Student: The target is an HTH luxR-type domain-containing protein from Cytophagales, with this sequence: MHTLNNLSPQEKKILQLISLGFKSKQIAEKLFISTHTVKNHKSNICIKLNFKTTAELNFYAFSNAALLQDLGGADTYLSG

The starting design is a 68-residue minibinder: DDDDDDVERFFQADGKEVAILEQQLENMEEQLKIAKASGNPEIARNFARIYRKFKRAFRRYLRRLASS

Predicted structure:
Amino acid sequence: MHTLNNLSPQEKKILQLISLGFKSKQIAEKLFISTHTVKNHKSNICIKLNFKTTAELNFYAFSNAALLQDLGGADTYLSG
Amino acid sequence: DDDDDDVERFFQADGKEVAILEQQLENMEEQLKIAKASGNPEIARNFARIYRKFKRAFRRYLRRLASS
């Protein structure tokens, strides 16, 4: 069972953007940070959620996008 | 370092349960419908591209299993 509460606010925001299909470069542009910083955040998210690869993280995020919109009440991109 | 390249590496690893992967792909299909309804074509386009790559990789994986 993965615990999303261990993620920092920035990590939650990045995970939400992953769930919408955005690549690291696109996430970097939207958050005004470097692509390198985004990739470091992805690695930290993998560690915290016990994923061995970013592919596992991506698959999880794509499969659970609706759940990820509700992360701590953060509403960053899927407003509607 | 394109995140999309990780899709093929995910399915190269053995030990994946087909039923779990199938359920996850069904969840992704549903999320694509939500993305299209969001009214943001960038979101819909990006998610559709990734969904297609995962679906293609999964089909290839199933063919390898069936041929074993």

Where do they meet?

Tutor: All structures and outcomes here are computed, not measured. The binder's first two helices gather around target F59, with the second also reaching target F62 and S63. Its third helix covers target F62 and the stretch from S19 to F22, while its acidic starting loop lies near target K23, S24 and K42.

Student: Trial 1 is D to P at position 2 of the binder, where the aspartate has no stable contact. What happens?

Tutor: Predicted binding is essentially unchanged. Proline finds no lasting partner either, and the start remains the running best.

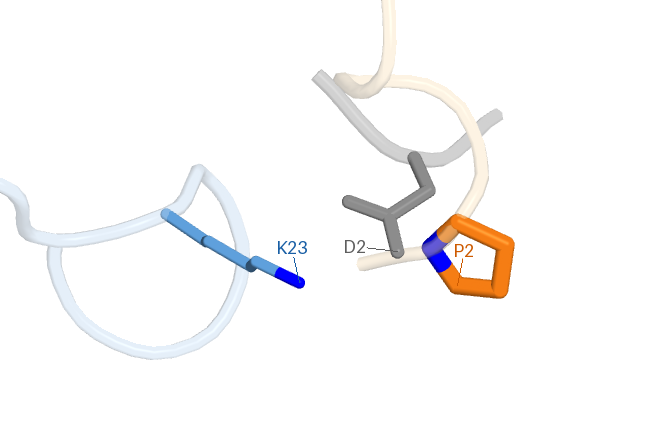
D to P at position 2 is shown near target K23, with old side chains gray, new ones orange and target residues blue. Throughout, dashed lines are the polar contacts of just the one model drawn; some don't hold up in repeat predictions, and the text doesn't count them.

Student: Trial 2 combines F to R at position 10 and Q to L at 24. The phenylalanine rests on target A55, E56 and F59, the glutamine on target F59 and S63.

Tutor: That is a predicted loss, with no reliable pose. Removing an aromatic neighbour of target F59 may hurt, but neither mutation is tested alone.

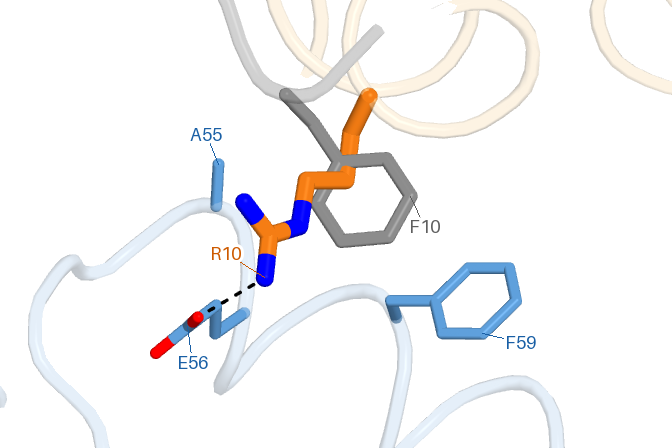
F to R at position 10 is shown with target A55, E56 and F59.

Student: Trial 3 is F to W at position 54, which lies against target F59 and F62.

Tutor: This is predicted to boost binding and becomes the running best. Tryptophan keeps both partners and reaches target A55, so its larger ring probably fills this hydrophobic patch better. Elsewhere, binder N27 gains a hydrogen bond to target S63's backbone, while some other contacts lapse.

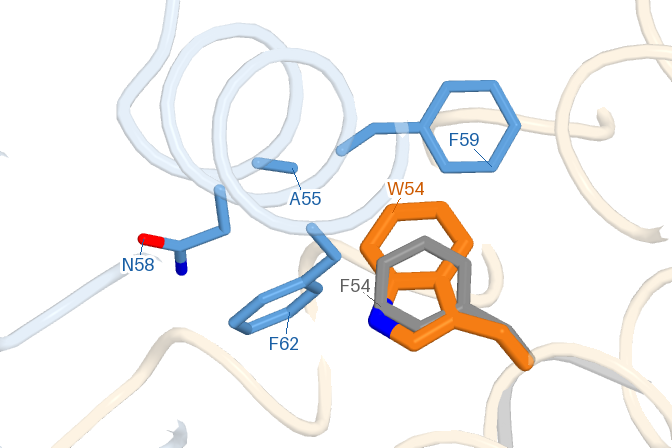
F to W at position 54 is shown with target A55, N58, F59 and F62.

Student: Trial 4 makes D to Y at position 1, D to L at 6, R to W at 49 and W to L at 54. The aspartates only graze the target, the arginine sits near target K23, and the tryptophan covers that patch.

Tutor: The predicted effect is strongly negative, and the binder's placement becomes uncertain. Losing the tryptophan is plausibly part of the cause.

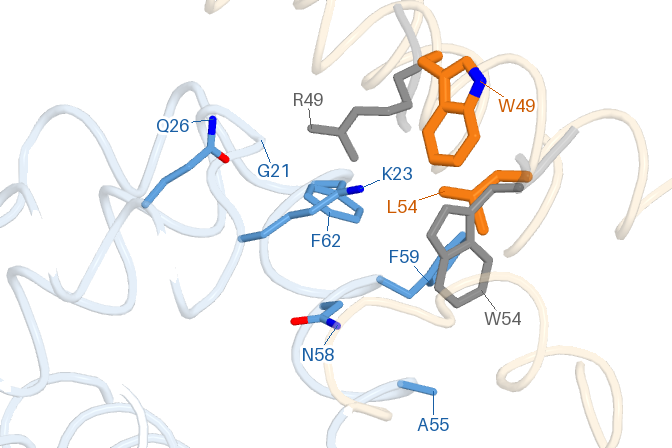
W to L at position 54 and R to W at 49 appear with target K23, A55, F59 and F62.

Student: Trial 5 pairs N to Q at position 40, which has no regular partner, with F to R at 47, which touches target F62.

Tutor: A large predicted gain makes this the running best. Binder Q40 stays free, but R47 hydrogen-bonds to target S19's backbone, and binder N46 and R49 now bond to the backbone of target L20 and G21. Arginine suits exposed carbonyls, so it is the likelier contributor, though it is not isolated.

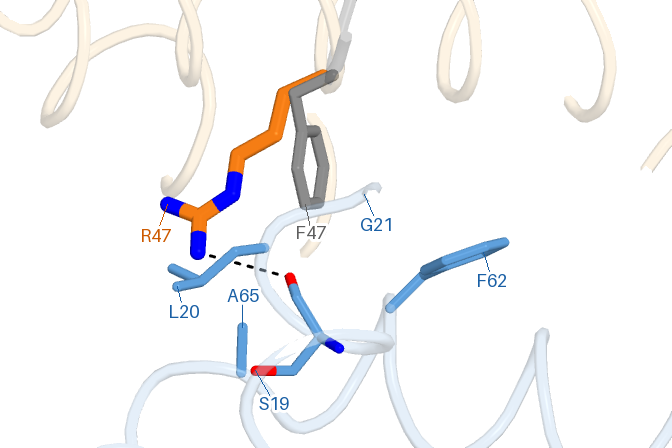
F to R at position 47 is shown with target S19, L20, G21 and F62.

Student: Trial 6 changes both backbone-bonding arginines: R to D at position 47 and R to H at 49.

Tutor: Together they are predicted to diminish binding sharply, leaving no dependable pose. Both replacements are shorter, and aspartate cannot donate hydrogen bonds, so the backbone links probably fail.

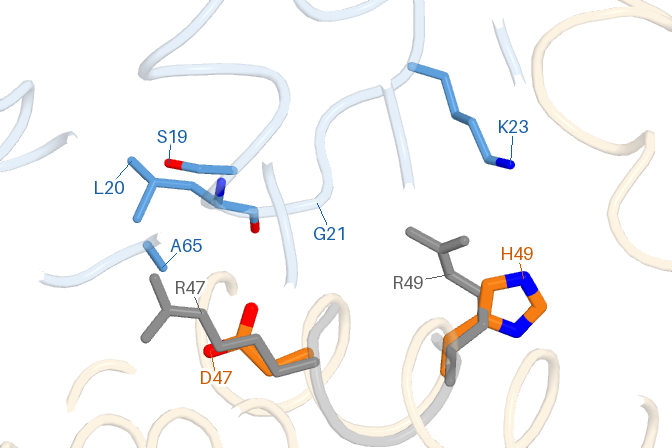
R to D at position 47 and R to H at 49 appear with target S19, L20, G21 and K23.

Student: What about trial 7, E to D at position 42? The glutamate leans on target F22.

Tutor: The predicted effect is negative. Aspartate holds no steady contact, and since the charge is the same, the glutamate's extra reach seems to matter.

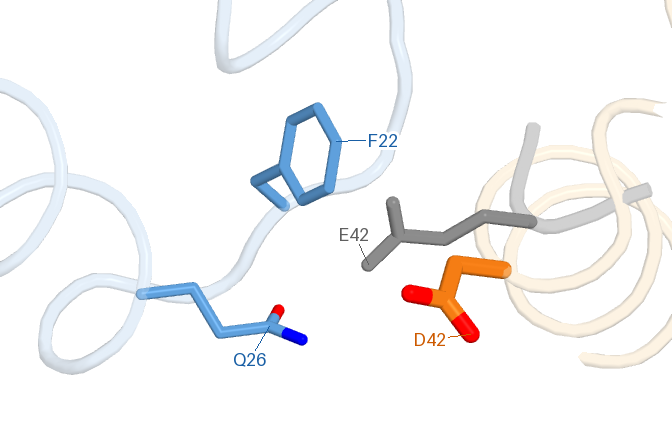
E to D at position 42 is shown with target F22 and Q26.

Student: Trial 8 has D to V at position 2 and F to H at 10. The aspartate now forms a salt bridge with target K42, and the phenylalanine covers target A55, E56 and F59.

Tutor: It gives a large predicted loss. Valine settles against target T54, A55 and N58, while histidine keeps only target E56 and F59. The missing salt bridge and the more polar ring could each contribute.

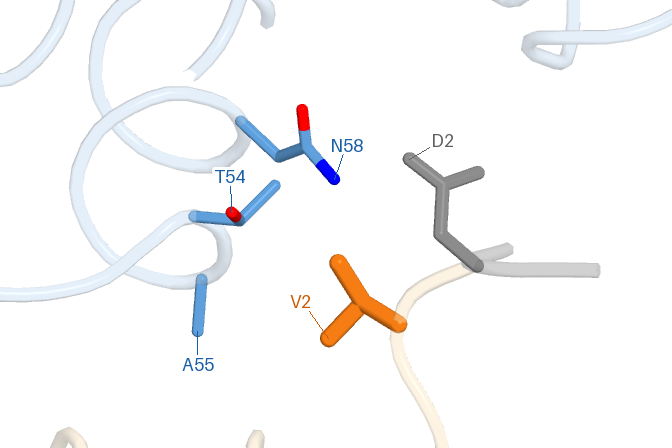
D to V at position 2 appears with target T54, A55 and N58, the old binder overlaid on the new pose.

Student: Trial 9 is M to E at position 28, which nestles against target F59, F62 and S63.

Tutor: This mutation alone is predicted to diminish binding greatly. Glutamate retains only target F62, and binder N27 and Q31 lose contacts too. Placing a charge against this aromatic surface is probably costly.

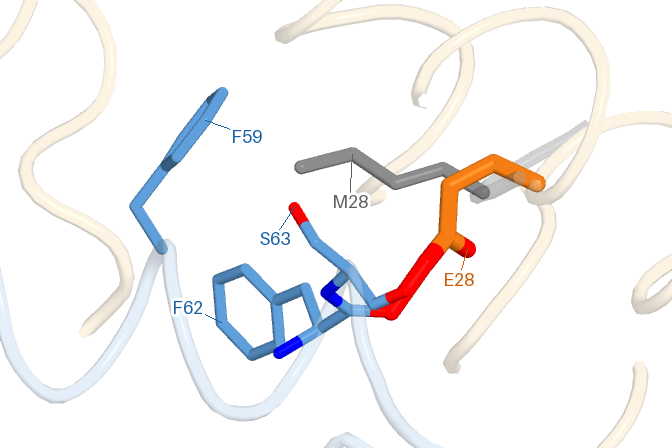
M to E at position 28 is shown with target F59, F62 and S63.

Student: Trial 10 is D to E at position 3, which by now just brushes target K23.

Tutor: The predicted effect is neutral, so the running best stands. Glutamate skims target K23, N58 and F62, apparently too lightly to matter.

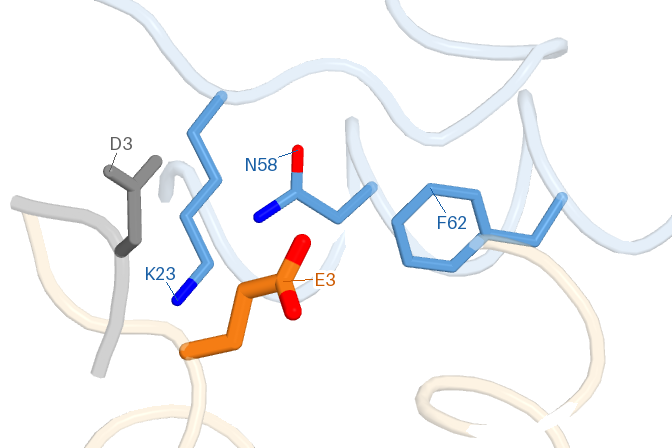
D to E at position 3 appears with target K23, N58 and F62, the old binder overlaid on the new pose.

Student: And trial 11, D to L at position 6? The aspartate hardly reaches target A55.

Tutor: That brings a predicted loss. Leucine does rest against target A55, so the contacts don't explain the result.

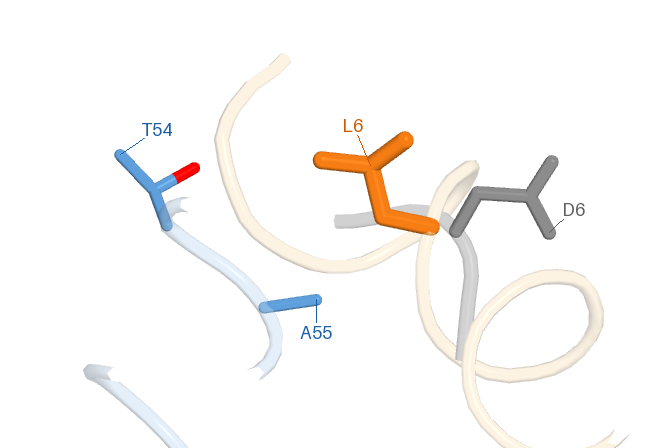
D to L at position 6 is shown with target T54 and A55.

Student: Trial 12 makes L to E at position 21, Q to H at 31, E to L at 42 and N to Q at 46. In order, the old residues touch target F59, A65 with A66, F22, and L20 with G21.

Tutor: The predicted loss is large, and no trustworthy pose emerges. A charge beside target F59 is one suspect among several.

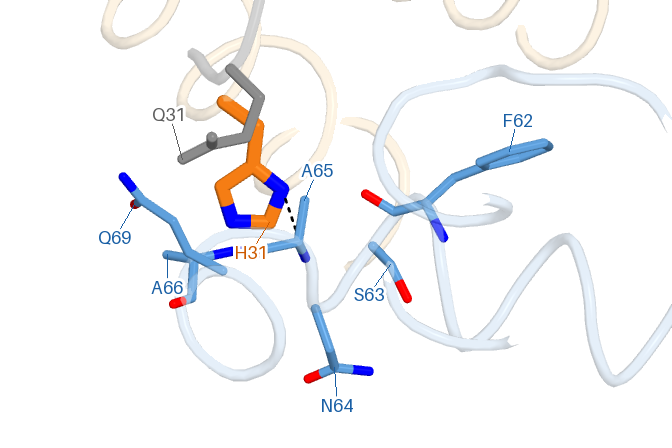
Q to H at position 31 is shown with target F62, S63, A65 and A66.

Student: Trial 13 has K to L at position 16, I to V at 43, I to N at 50 and R to A at 56. Binder I43 touches target L20 and F22, binder I50 touches target G21 and F62, and the others have no stable partners.

Tutor: The predicted effect is positive, and all four enter the running best. Valine keeps target L20, asparagine keeps target F62, and the other two remain unengaged. Binder F10 also loses target A55, so the contacts offer no clear reason for the gain.

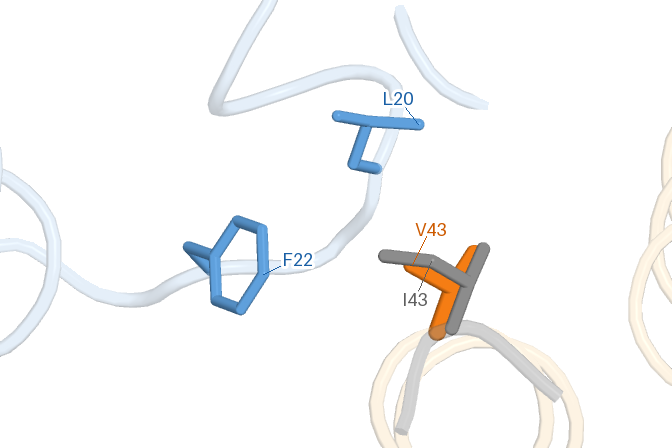
I to V at position 43 is shown with target L20 and F22.

Student: Trial 14 makes D to E at position 5, Q to N at 31, N to E at 50 and W to F at 54. The aspartate is free, the glutamine meets target A65 and A66, the asparagine target F62, and the tryptophan target A55, F59 and F62.

Tutor: These are predicted to diminish binding markedly, despite a salt bridge from binder E50 to target K23 and a hydrogen bond from binder N31 to target F62's backbone. Phenylalanine gives up target A55, reversing trial 3, which probably accounts for some of the loss.

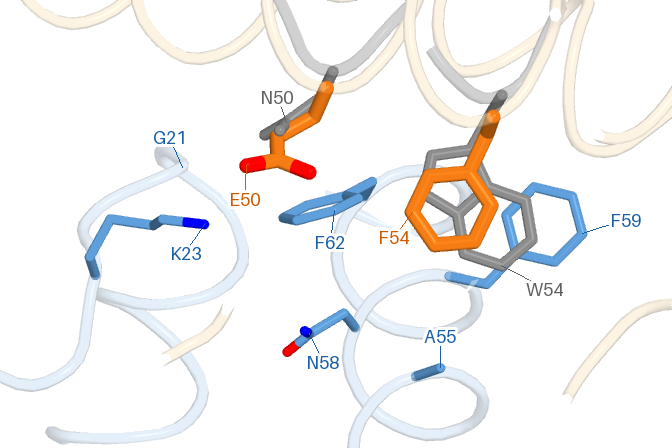
W to F at position 54 and N to E at 50 appear with target K23, A55, F59 and F62.

Student: Trial 15 changes only that free aspartate, D to S at position 5.

Tutor: Predicted binding stays about level, and the mutation is not kept. Serine is also unengaged, and new contacts elsewhere, including a salt bridge from binder E42 to target K30, bring no evident benefit.

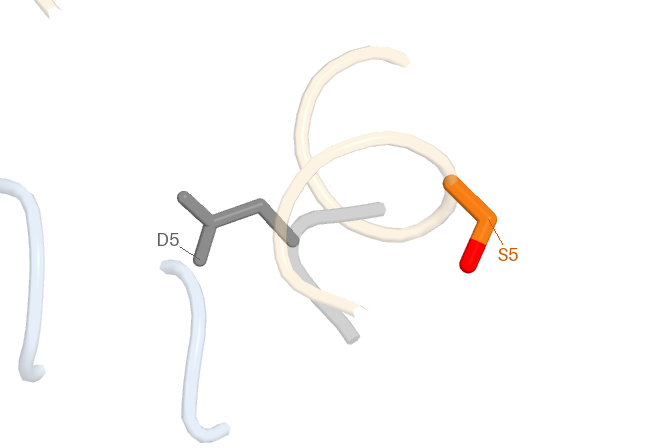
D to S at position 5 appears with the old binder overlaid on the new pose and no target residue close enough to draw.

Student: Trial 16 has D to Y at position 6, V to H at 43, N to W at 50 and W to M at 54. The aspartate grazes target A55, the valine meets target L20, the asparagine target F62, and the tryptophan its usual patch.

Tutor: The result is a large predicted loss, without a settled pose. Removing the ring at 54 or crowding position 50 could be responsible.

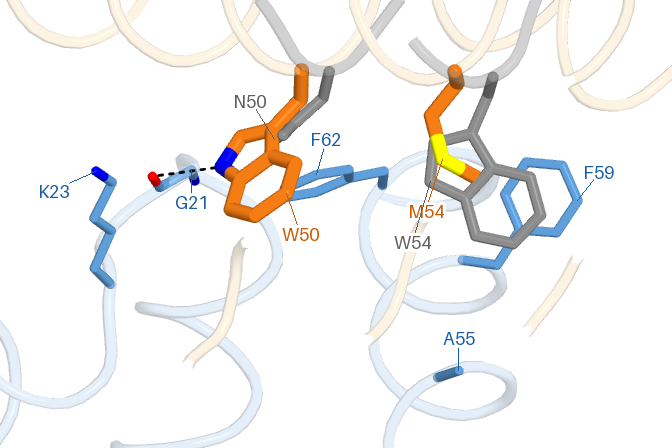
N to W at position 50 and W to M at 54 appear with target G21, A55, F59 and F62.

Student: Trial 17 is F to Y at position 10, which touches target E56 and F59, and M to Y at 28, which touches target F59, F62 and S63.

Tutor: Here the predicted effect is strongly negative. Binder Y10 adds target A55, but Y28 holds only target F62, and binder D2 and N46 lose hydrogen bonds. Tyrosine may fit poorly where flexible methionine sits, though either mutation could contribute.

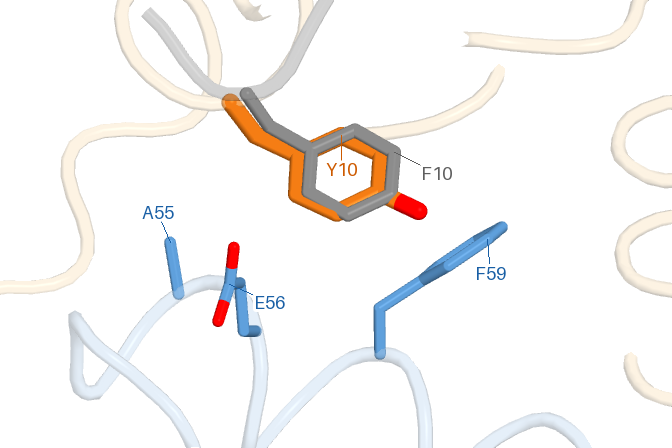
F to Y at position 10 is shown with target A55, E56 and F59.

Student: Trial 18 makes Q to I at position 31, V to I at 43, N to D at 46 and R to F at 49. The glutamine meets target A65 and A66, the valine target L20, and the other two bond to the backbone of target L20 and G21.

Tutor: This set is predicted to diminish binding substantially. The isoleucines still touch target A65 and L20, but the backbone bonds from binder positions 46, 47 and 49 all vanish. Removing hydrogen-bond donors is the likely problem.

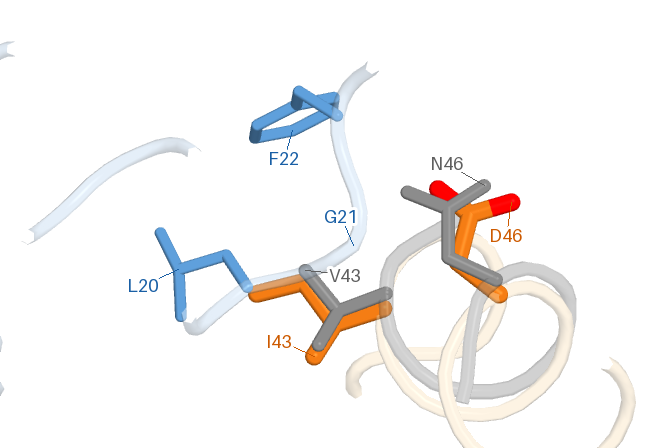
N to D at position 46 and V to I at 43 appear with target L20, G21 and F22.

Student: Trial 19 has Q to G at position 24, Q to N at 31, S to A at 38 and W to Y at 54. Binder Q24 touches target F59 and S63, Q31 target A65 and A66, and W54 target A55, F59 and F62, while the serine is free.

Tutor: That is a predicted loss. Glycine scarcely reaches the target, asparagine trades packing for a bond to target F62's backbone, alanine stays free, and tyrosine misses target A55. Thinner packing may outweigh contacts gained elsewhere.

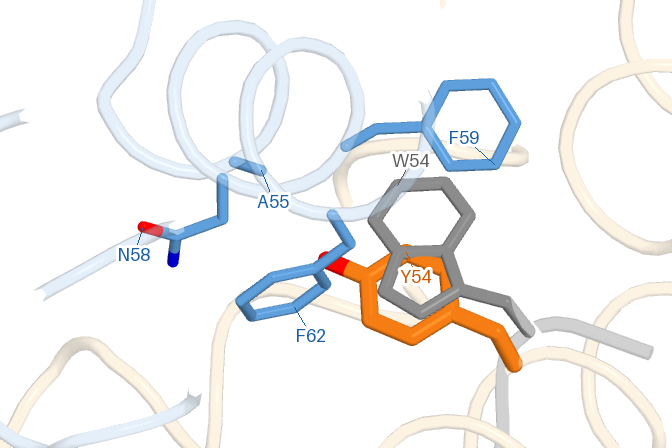
W to Y at position 54 is shown with target A55, N58, F59 and F62.

Student: Which design is best overall?

Tutor: The one from trial 13, which also carries the mutations of trials 3 and 5 and is a large predicted gain over the start: DDDDDDVERFFQADGLEVAILEQQLENMEEQLKIAKASGQPEVARNRARNYRKWKAAFRRYLRRLASS

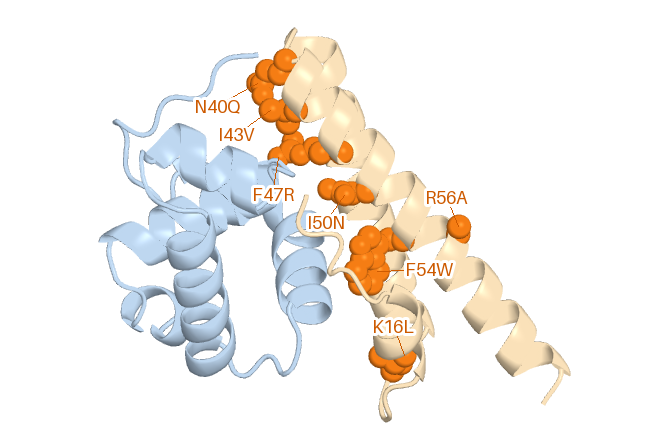
The final complex is shown with the target pale blue, the binder pale orange and side chains that differ from the start as orange spheres.

Student: So what does this target want from a binder?

Tutor: The predictions favor hydrophobic cover for target F59 and F62: tryptophan at binder position 54 and methionine at 28, supported by binder F10, L21 and L25. Binder Q24, N27 and Q31 line the edge along target S63, A65 and A66.

Along the target backbone from S19 to G21, they favor hydrogen-bond donors, namely binder N46, R47 and R49, with a glutamate at 42 long enough to reach target F22.

They disfavor an acidic residue at binder position 28, a smaller side chain at 42 or 54, leucine at 6, and combinations that strip those donors. Added contacts in the starting loop bring no predicted gain by themselves.